Target, a DUF4177 domain-containing protein from Chloroflexota: MEQRPPTITRWEYLVMEASINYGGSKFTLNGELNNQLKNAALPAVLNQLGAVGWEMISAQPVNANITLYTFKRPTRAPLQNLQKNTDSAGQ
Starting binder, a 69-residue minibinder: SNEPRKEELKANHLEVVAQLKRLRRYLREELGDEEGAEVVQRAIENTYRRRDAELRELDEEDAAAEAAQ

Co-folded model of the target and the binder:
């Protein structure tokens, strides 16, 4: 008898700090600076995250230059989280 | 001297961490989502580590500028 674990839809979360000023843009993902996103346009970053399933659920200004974005997406179980290539999935 | 930049960095850090703590509380207490709260906890820890590294970089810049004089 073959038995698969039950499939449960759960949410996973991503927090992005976007720092944008006259010197360029920097982005962190879950607190870690992402050098591949350095100087990217904010809409392009949001589109890359959306391409791998991230839906924005809040945007919270910290100050004139810094905004915290929170995203969620369903986790596909039982195939497990496919990986941690959130940034690499788009390019 | 990078003292004004260090003060701005510290102030930005405090507000970022404060907002992350509110999100962690919301996930844990309003949604009962311990896994989500753990992700935010990691983001808080990473933010502290990054702040410390950035402060060190500013101090290294000041030291290099002093040595060049």
């Amino acid at each position: 008898m073959e038995q698969r674990p039950p499939t449960i839809t759960r949410w996973e979360y991503l927090v992005m700090e976007a720092s944008i000023n006259y010197g360029g843009s920097k982005f962190t993902l879950n607190g870690e600076l992402n050098n591949q996103l350095k100087n990217a346009a904010l809409p392009a970053v949001l589109n890359q995250l959306g391409a791998v399933g991230w839906e924005m659920i809040s945007a919270q200004p910290v100050n004139a230059n810094i905004t915290l974005y929170t995203f969620k997406r369903p986790t596909r179980a039982p195939l497990q989280n496919l990986q941690k290539n959130t940034d690499s999935a788009g390019q | 001297s990078n003292e004004p930049r260090k003060e701005e960095l510290k102030a930005n850090h405090l507000e970022v961490v404060a907002q992350l703590k509110r999100l962690r509380r919301y996930l844990r207490e309003e949604l009962g989502d311990e896994e989500g709260a753990e992700v935010v906890q990691r983001a808080i820890e990473n933010t502290y580590r990054r702040r410390d590294a950035e402060l060190r970089e500013l101090d290294e810049e000041d030291a290099a500028a002093e040595a060049a004089q």

The target's name marks it as a domain of unknown function, and the sequence shown may be one domain of a longer protein. No binding has been measured for anything here; the structures and the outcomes alike are computed predictions.

The site on the target is mostly strand surface. One part is greasy: V15, V62, I66 and L68, with Y13 and W11 further along. Around it lie polar and charged features: E17, K26, T28 and N63 on strands, and a loop running through N30, G31, E32 and L33. R10 sits in another loop.

The starting binder covers this surface with two helices. On helix 1, V16, L20, L23 and L27 pack on target residues from V62 and L68 to T70 and Y13, while N12 hydrogen-bonds to N63 and Q19 to the backbone of P61. On helix 2, E35 forms a salt bridge with R10, A43 packs on N30, N46 holds the N30–E32 loop, and R50 forms a salt bridge with E17. D33, between the helices, hydrogen-bonds to Y13. This starting binder is the first current lead, and each variant below is compared with whichever design holds that place.

The first edit, V to T at position 16, is predicted to make the binder bind the target much worse, so the current lead stays. In the lead, V16 sits on helix 1 and packs on target E17, V62 and L68. T16 hydrogen-bonds to E17 and still packs on L68, but loses V62. The likely reason is polarity: threonine is about valine's size but less suited to a greasy patch.

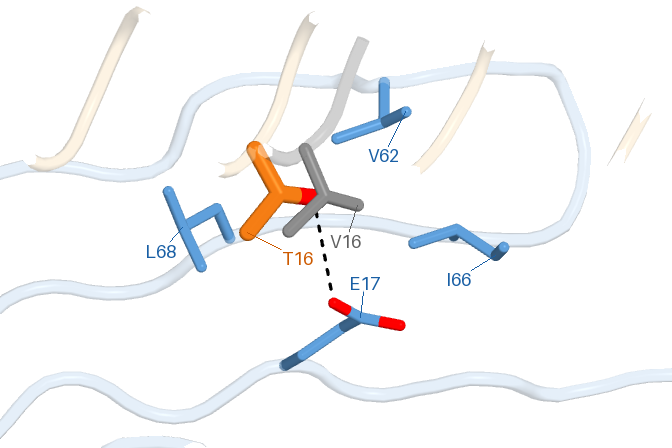
V to T at position 16, with the old side chain in gray, the new one in orange and target residues E17, V62, I66 and L68 in blue. Here and below, any dashes link polar atoms that lie close in one sampled model; the text counts only contacts that most of the models share.

Following N to S at position 46, this binder is expected to bind the target far less tightly, and the lead is kept. N46, on helix 2, hydrogen-bonds to the backbone of target N30 and to E32, and packs on G31 and E32. S46 keeps everything except the bond to N30. The binder's R49 gains a salt bridge with E32, which evidently doesn't compensate in the prediction. Serine's shorter side chain probably can't serve both partners at once.

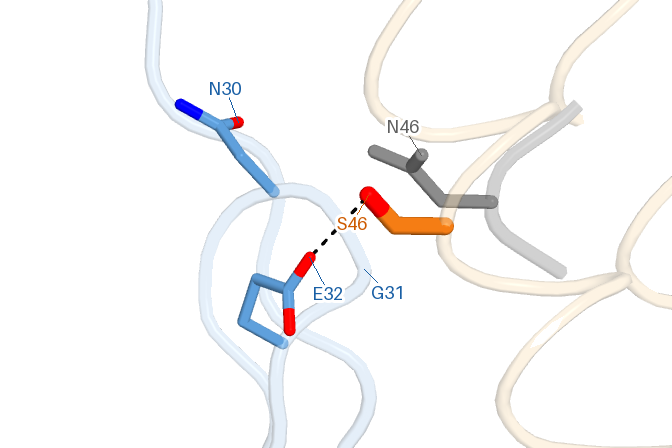
N to S at position 46, shown with target residues N30, G31 and E32.

The binder is next changed by R to E at position 50. What follows for binding is a large predicted impairment, and the lead doesn't change. R50, on helix 2, forms a salt bridge with target E17, packs on T28 and hydrogen-bonds to the backbone of G31. For E50 the model offers no placement worth trusting. Putting a negative charge where a positive one faced E17 plausibly turns attraction into repulsion.

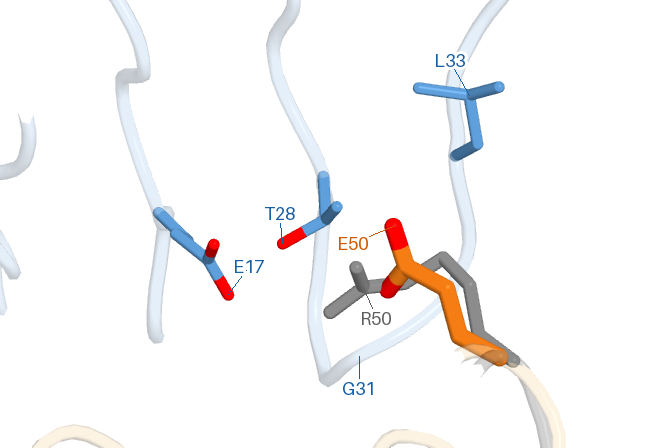
R to E at position 50, the variant laid onto the earlier design's pose, with target residues E17, T28, G31 and L33.

With the current lead as the baseline, D to E at position 33 is predicted to raise affinity for the target, and this variant becomes the current lead. In the loop between the helices, D33 hydrogen-bonds to target Y13; E33 packs against that tyrosine instead. Elsewhere, the binder's E15 gains a hydrogen bond to N63, while Q19 loses its bond to the P61 backbone and L20 its packing on V15. Glutamate keeps the charge and is longer, which may help it lie against the ring.

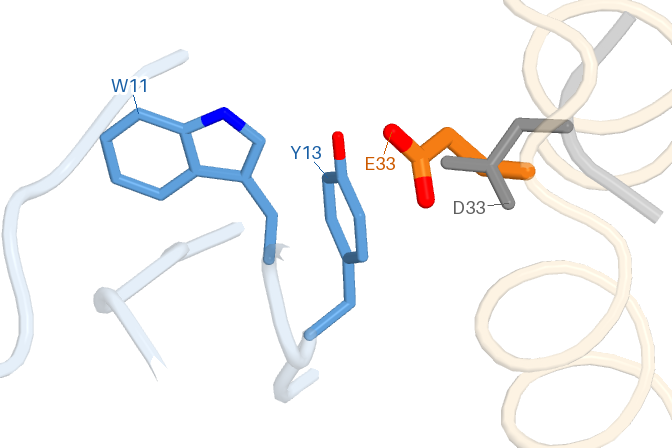
D to E at position 33, shown with target residues W11 and Y13.

Two edits come together next, N to Y at position 12 and R to L at position 50. They are predicted to make the binder bind the target much worse, and the current lead stands. N12, on helix 1, hydrogen-bonds to target N63 and packs on I66; R50 has its salt bridge with E17. Neither new side chain is placed reliably. Leucine can't pair with E17, which may contribute, but the pair doesn't reveal how much each edit costs.

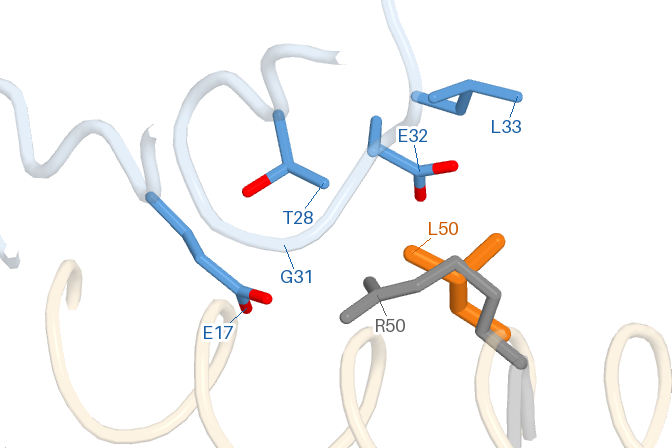
R to L at position 50, shown with target residues E17, T28, G31, E32 and L33.

Following R to A at position 50, this binder is expected to bind the target less tightly, and the lead is retained. A50 only grazes target G31, so the salt bridge with E17 and the packing on T28 are gone. On helix 1, E15 also loses V62 and L23 loses T70. The simplest inference is that alanine has neither the charge nor the length to replace arginine.

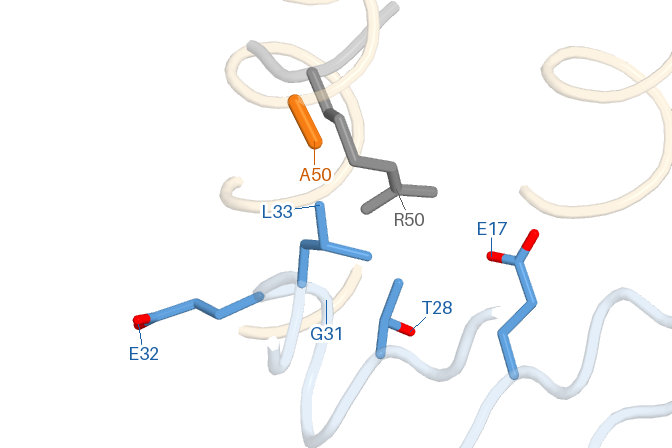
R to A at position 50, shown with target residues E17, T28, G31, E32 and L33.

The binder is changed by E to Q at position 33, in the loop. What follows for binding is a predicted impairment, so E33 remains in the lead. Q33 still packs on target Y13 and even adds a hydrogen bond to it, so the listed contacts don't explain the result. Glutamine is close to glutamate in size but neutral, which suggests that the negative charge matters here.

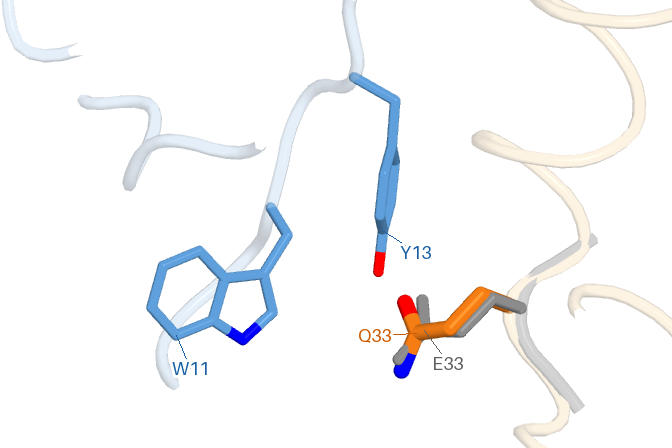
E to Q at position 33, the old binder laid onto the new pose, with target residues W11 and Y13.

With the current lead as the baseline, L to V at position 20 together with N to H at position 46 is predicted to lower affinity for the target greatly. The lead is unchanged. L20, on helix 1, packs on target L68; N46, on helix 2, holds N30, G31 and E32. The model is unsure where either replacement goes. Valine offers less greasy surface than leucine, but the two effects can't be separated.

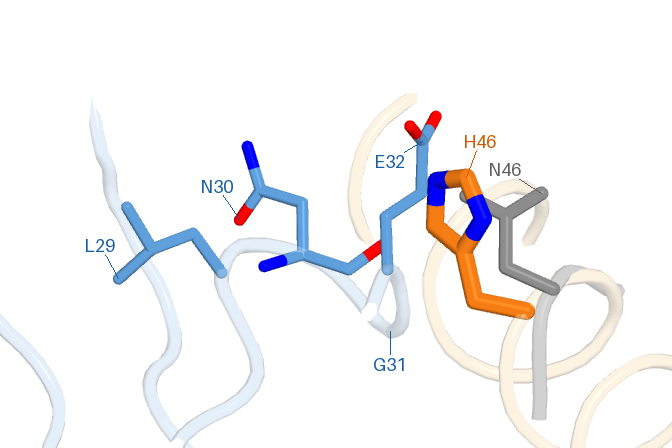
N to H at position 46, the variant laid onto the earlier design's pose, with target residues L29, N30, G31 and E32.

R to H at position 50 is predicted to make the binder bind the target worse, and the lead keeps its arginine. H50 packs on target L33, but the salt bridge with E17, the packing on T28 and the hydrogen bond to the G31 backbone all disappear. Histidine is shorter and mostly uncharged at neutral pH, so it is probably a poor partner for E17.

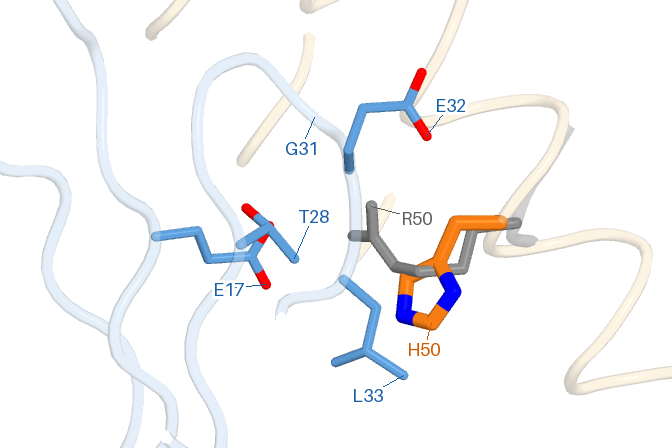
R to H at position 50, shown with target residues E17, T28, G31, E32 and L33.

Following N to W at position 12 and V to N at position 16, this binder is expected to bind the target far less tightly; neither edit is carried forward. Both positions are on helix 1. N12 bonds to target N63 and packs on I66, and V16 now packs on E17, V62, I66 and L68. Neither new side chain has a dependable position. Polar asparagine probably suits the greasy patch poorly, though tryptophan's share remains unknown.

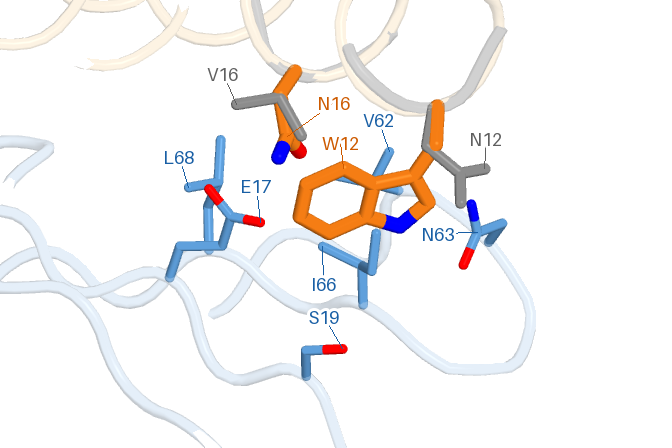
N to W at position 12 and V to N at position 16, the variant laid onto the earlier design's pose, with target residues E17, S19, V62, N63, I66 and L68.

The binder is changed by V to Q at position 39. What follows for binding is no clear net effect in the prediction, and the current lead stays. V39, on helix 2, packs on target Y13. Q39 packs on target E12 and hydrogen-bonds to the backbone of Y13, while the binder's L20 regains V15. A plausible reading is that the polar contacts merely replace the greasy one.

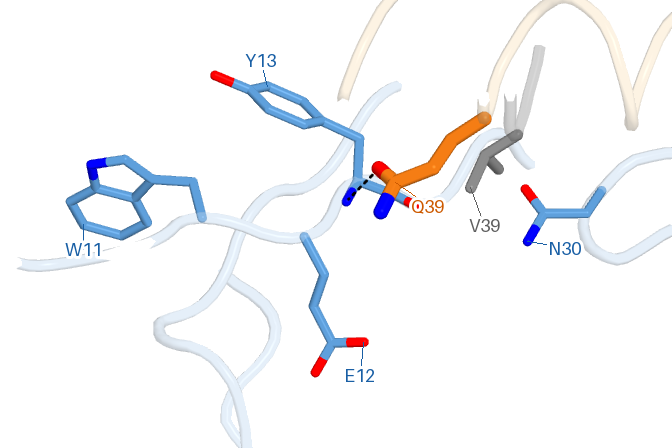
V to Q at position 39, shown with target residues W11, E12, Y13 and N30.

With the current lead as the baseline, E to Y at position 35 plus A to R at position 43 is predicted to lower affinity for the target sharply, leaving the lead in place. On helix 2, E35 forms a salt bridge with target R10 and A43 packs on N30. Neither replacement settles into a clear pose. Tyrosine lacks the charge to pair with R10, and arginine is far bulkier than alanine; either could be to blame.

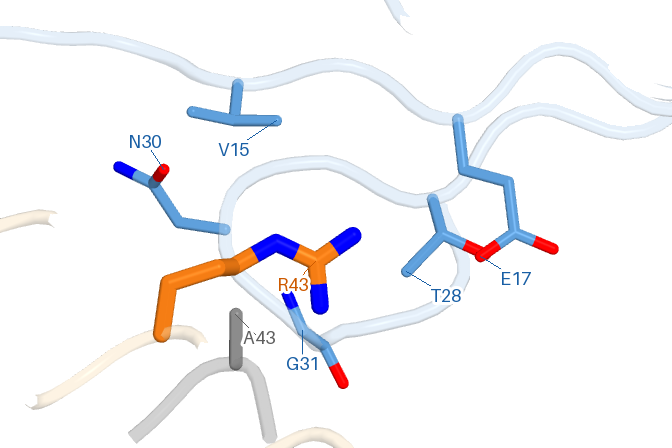
A to R at position 43, shown with target residues V15, E17, T28, N30 and G31.

T to M at position 47 is predicted to make the binder bind the target worse, and the lead keeps T47. On helix 2, T47 lightly touches target G31; M47 makes only slight contact with E17 and G31. Q19 regains its hydrogen bond to the P61 backbone, but R50 no longer packs on T28. The larger methionine may be crowding its surroundings.

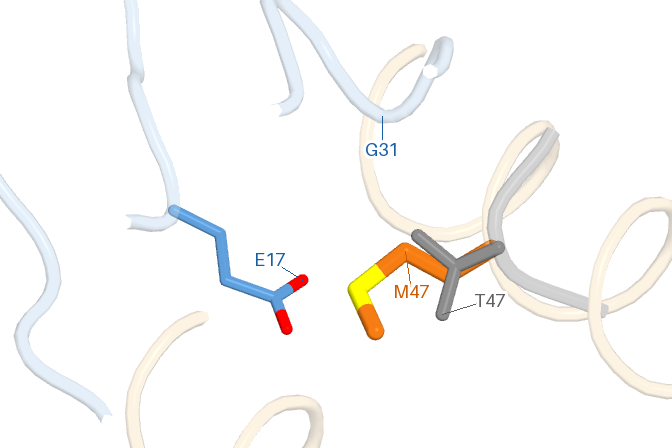
T to M at position 47, shown with target residues E17 and G31.

Following V to T at position 39, this binder is expected to bind the target more tightly, and it becomes the current lead. T39, on helix 2, makes only light contact with target Y13 and N30, less than V39 had with Y13. Elsewhere, Q19 regains its hydrogen bond to the P61 backbone. That bond may help, but the direct contacts at position 39 don't account for the gain.

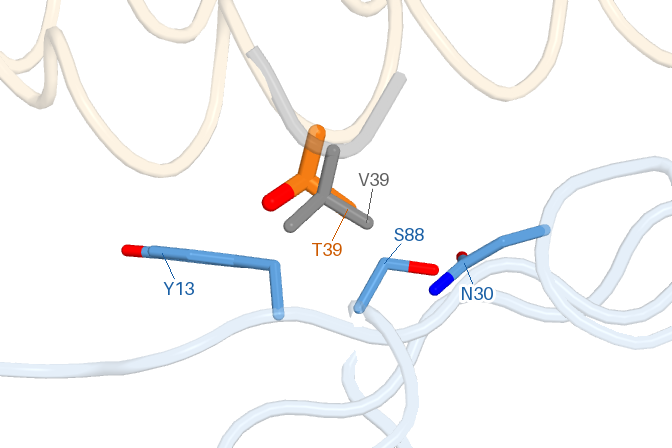
V to T at position 39, shown with target residues Y13 and N30, and S88 nearby.

The binder is changed by E to K at position 54. What follows for binding is a large predicted impairment, so E54 stays in the lead. This helix 2 residue only brushes target K26, and K54 has no lasting contact with the target. Q19 and R50 also lose their hydrogen bonds to the backbones of P61 and G31. Lysine near K26 probably brings like charges together.

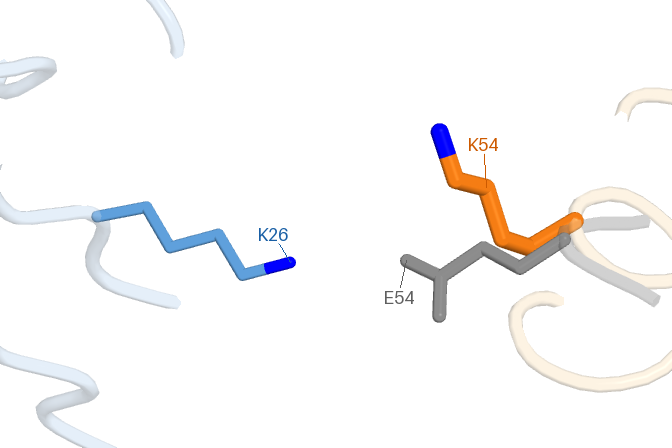
E to K at position 54, shown with target residue K26.

With the current lead as the baseline, A to G at position 43 is predicted to lower affinity for the target, and the lead is kept. A43, on helix 2, packs on target N30; G43 just grazes N30 and G31. Glycine has no side chain to fill that space, and it also tends to loosen helices, so either may contribute.

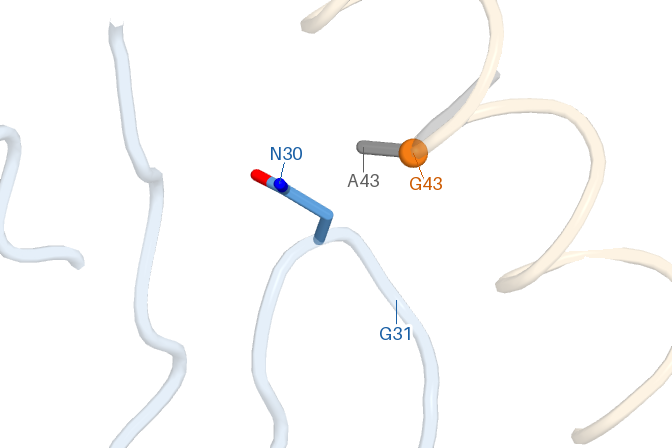
A to G at position 43, shown with target residues N30 and G31.

Q to R at position 19 and Y to D at position 48 are together predicted to make the binder bind the target better, and this variant becomes the current lead. On helix 1, R19 keeps the hydrogen bond to the backbone of target P61 and adds packing on V62 and L68, though V16 loses E17. On helix 2, position 48 has no steady target contact before or after. Arginine's longer side chain plausibly helps, but the edits aren't tested apart.

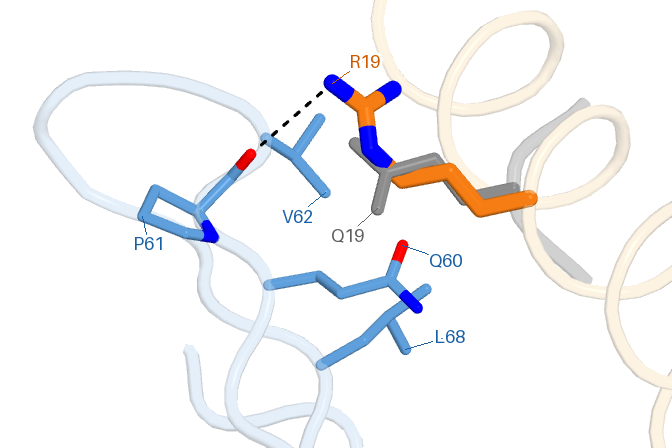
Q to R at position 19, shown with target residues Q60, P61, V62 and L68.

Following A to N at position 43 and N to R at position 46, this binder is expected to bind the target far less tightly, and the current lead holds. On helix 2, N43 packs on target N30 and hydrogen-bonds to it and to the backbone of G31. R46 keeps the old contacts and forms a salt bridge with E32. On helix 1, L20 loses L68. The local contacts look richer, so they don't explain the drop; the larger side chains may fit poorly.

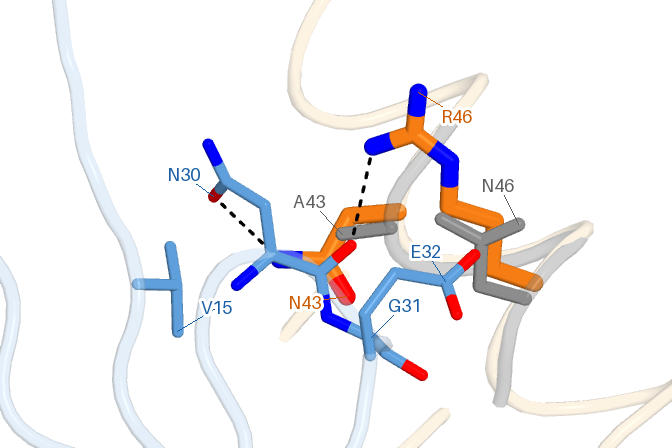
A to N at position 43 and N to R at position 46, shown with target residues V15, N30, G31 and E32.

The best design overall is therefore the one carrying D33E, V39T, Q19R and Y48D, predicted to bind far better than the starting binder.

Best design: SNEPRKEELKANHLEVVARLKRLRRYLREELGEEEGAETVQRAIENTDRRRDAELRELDEEDAAAEAAQ

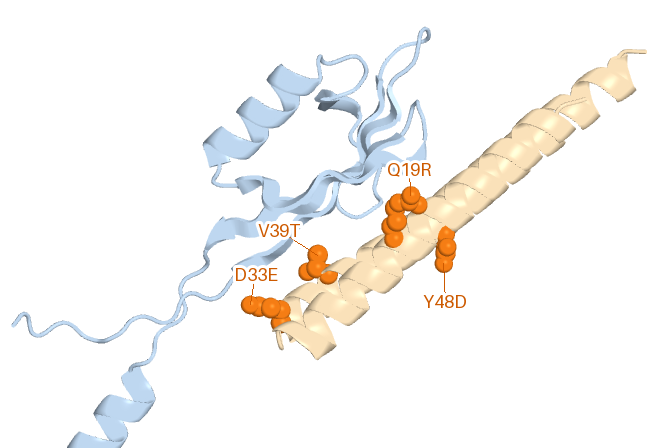
The whole complex, target in pale blue and binder in pale orange, with the side chains that differ from the start as orange spheres.

What does this target want from a binder? On helix 1, the predictions favor a greasy face against V15, V62, I66 and L68. Valine at position 16 is the best supported part of it, since threonine alone costs a great deal. Leucine at 20 fits the same picture, but was changed only alongside position 46. Asparagine at 12 is likewise untested on its own; both aromatic replacements came with a second edit. At 19, a long side chain that reaches the P61 backbone and also covers V62 and L68 looks favorable, with the caveat that arginine arrived together with D48.

On helix 2, the predictions favor a small side chain at 43, where alanine outdoes glycine and the larger replacements fail only in pairs. They favor asparagine at 46, able to hold both N30 and E32. They also favor arginine at 50: glutamate, alanine and histidine each do worse alone. In the best design, though, the salt bridge to target E17 is modelled from the neighboring R51, so a positive charge facing E17 may matter more than which arginine supplies it. Threonine is preferred at 39 and at 47, for reasons the contacts leave open.

Charge deserves equal care. The predictions favor glutamate at 33 beside Y13, and a negative charge at 54 near K26. Glutamate at 35 pairs sensibly with R10, though its replacement was never tried alone. What to avoid is a polar group in the greasy patch, a negative charge facing E17, a positive one near K26, and bulk where helix 2 meets the N30–G31 loop. An added hydrogen bond or salt bridge is no guarantee of a better prediction, as Q33 and the N43 and R46 pair both show.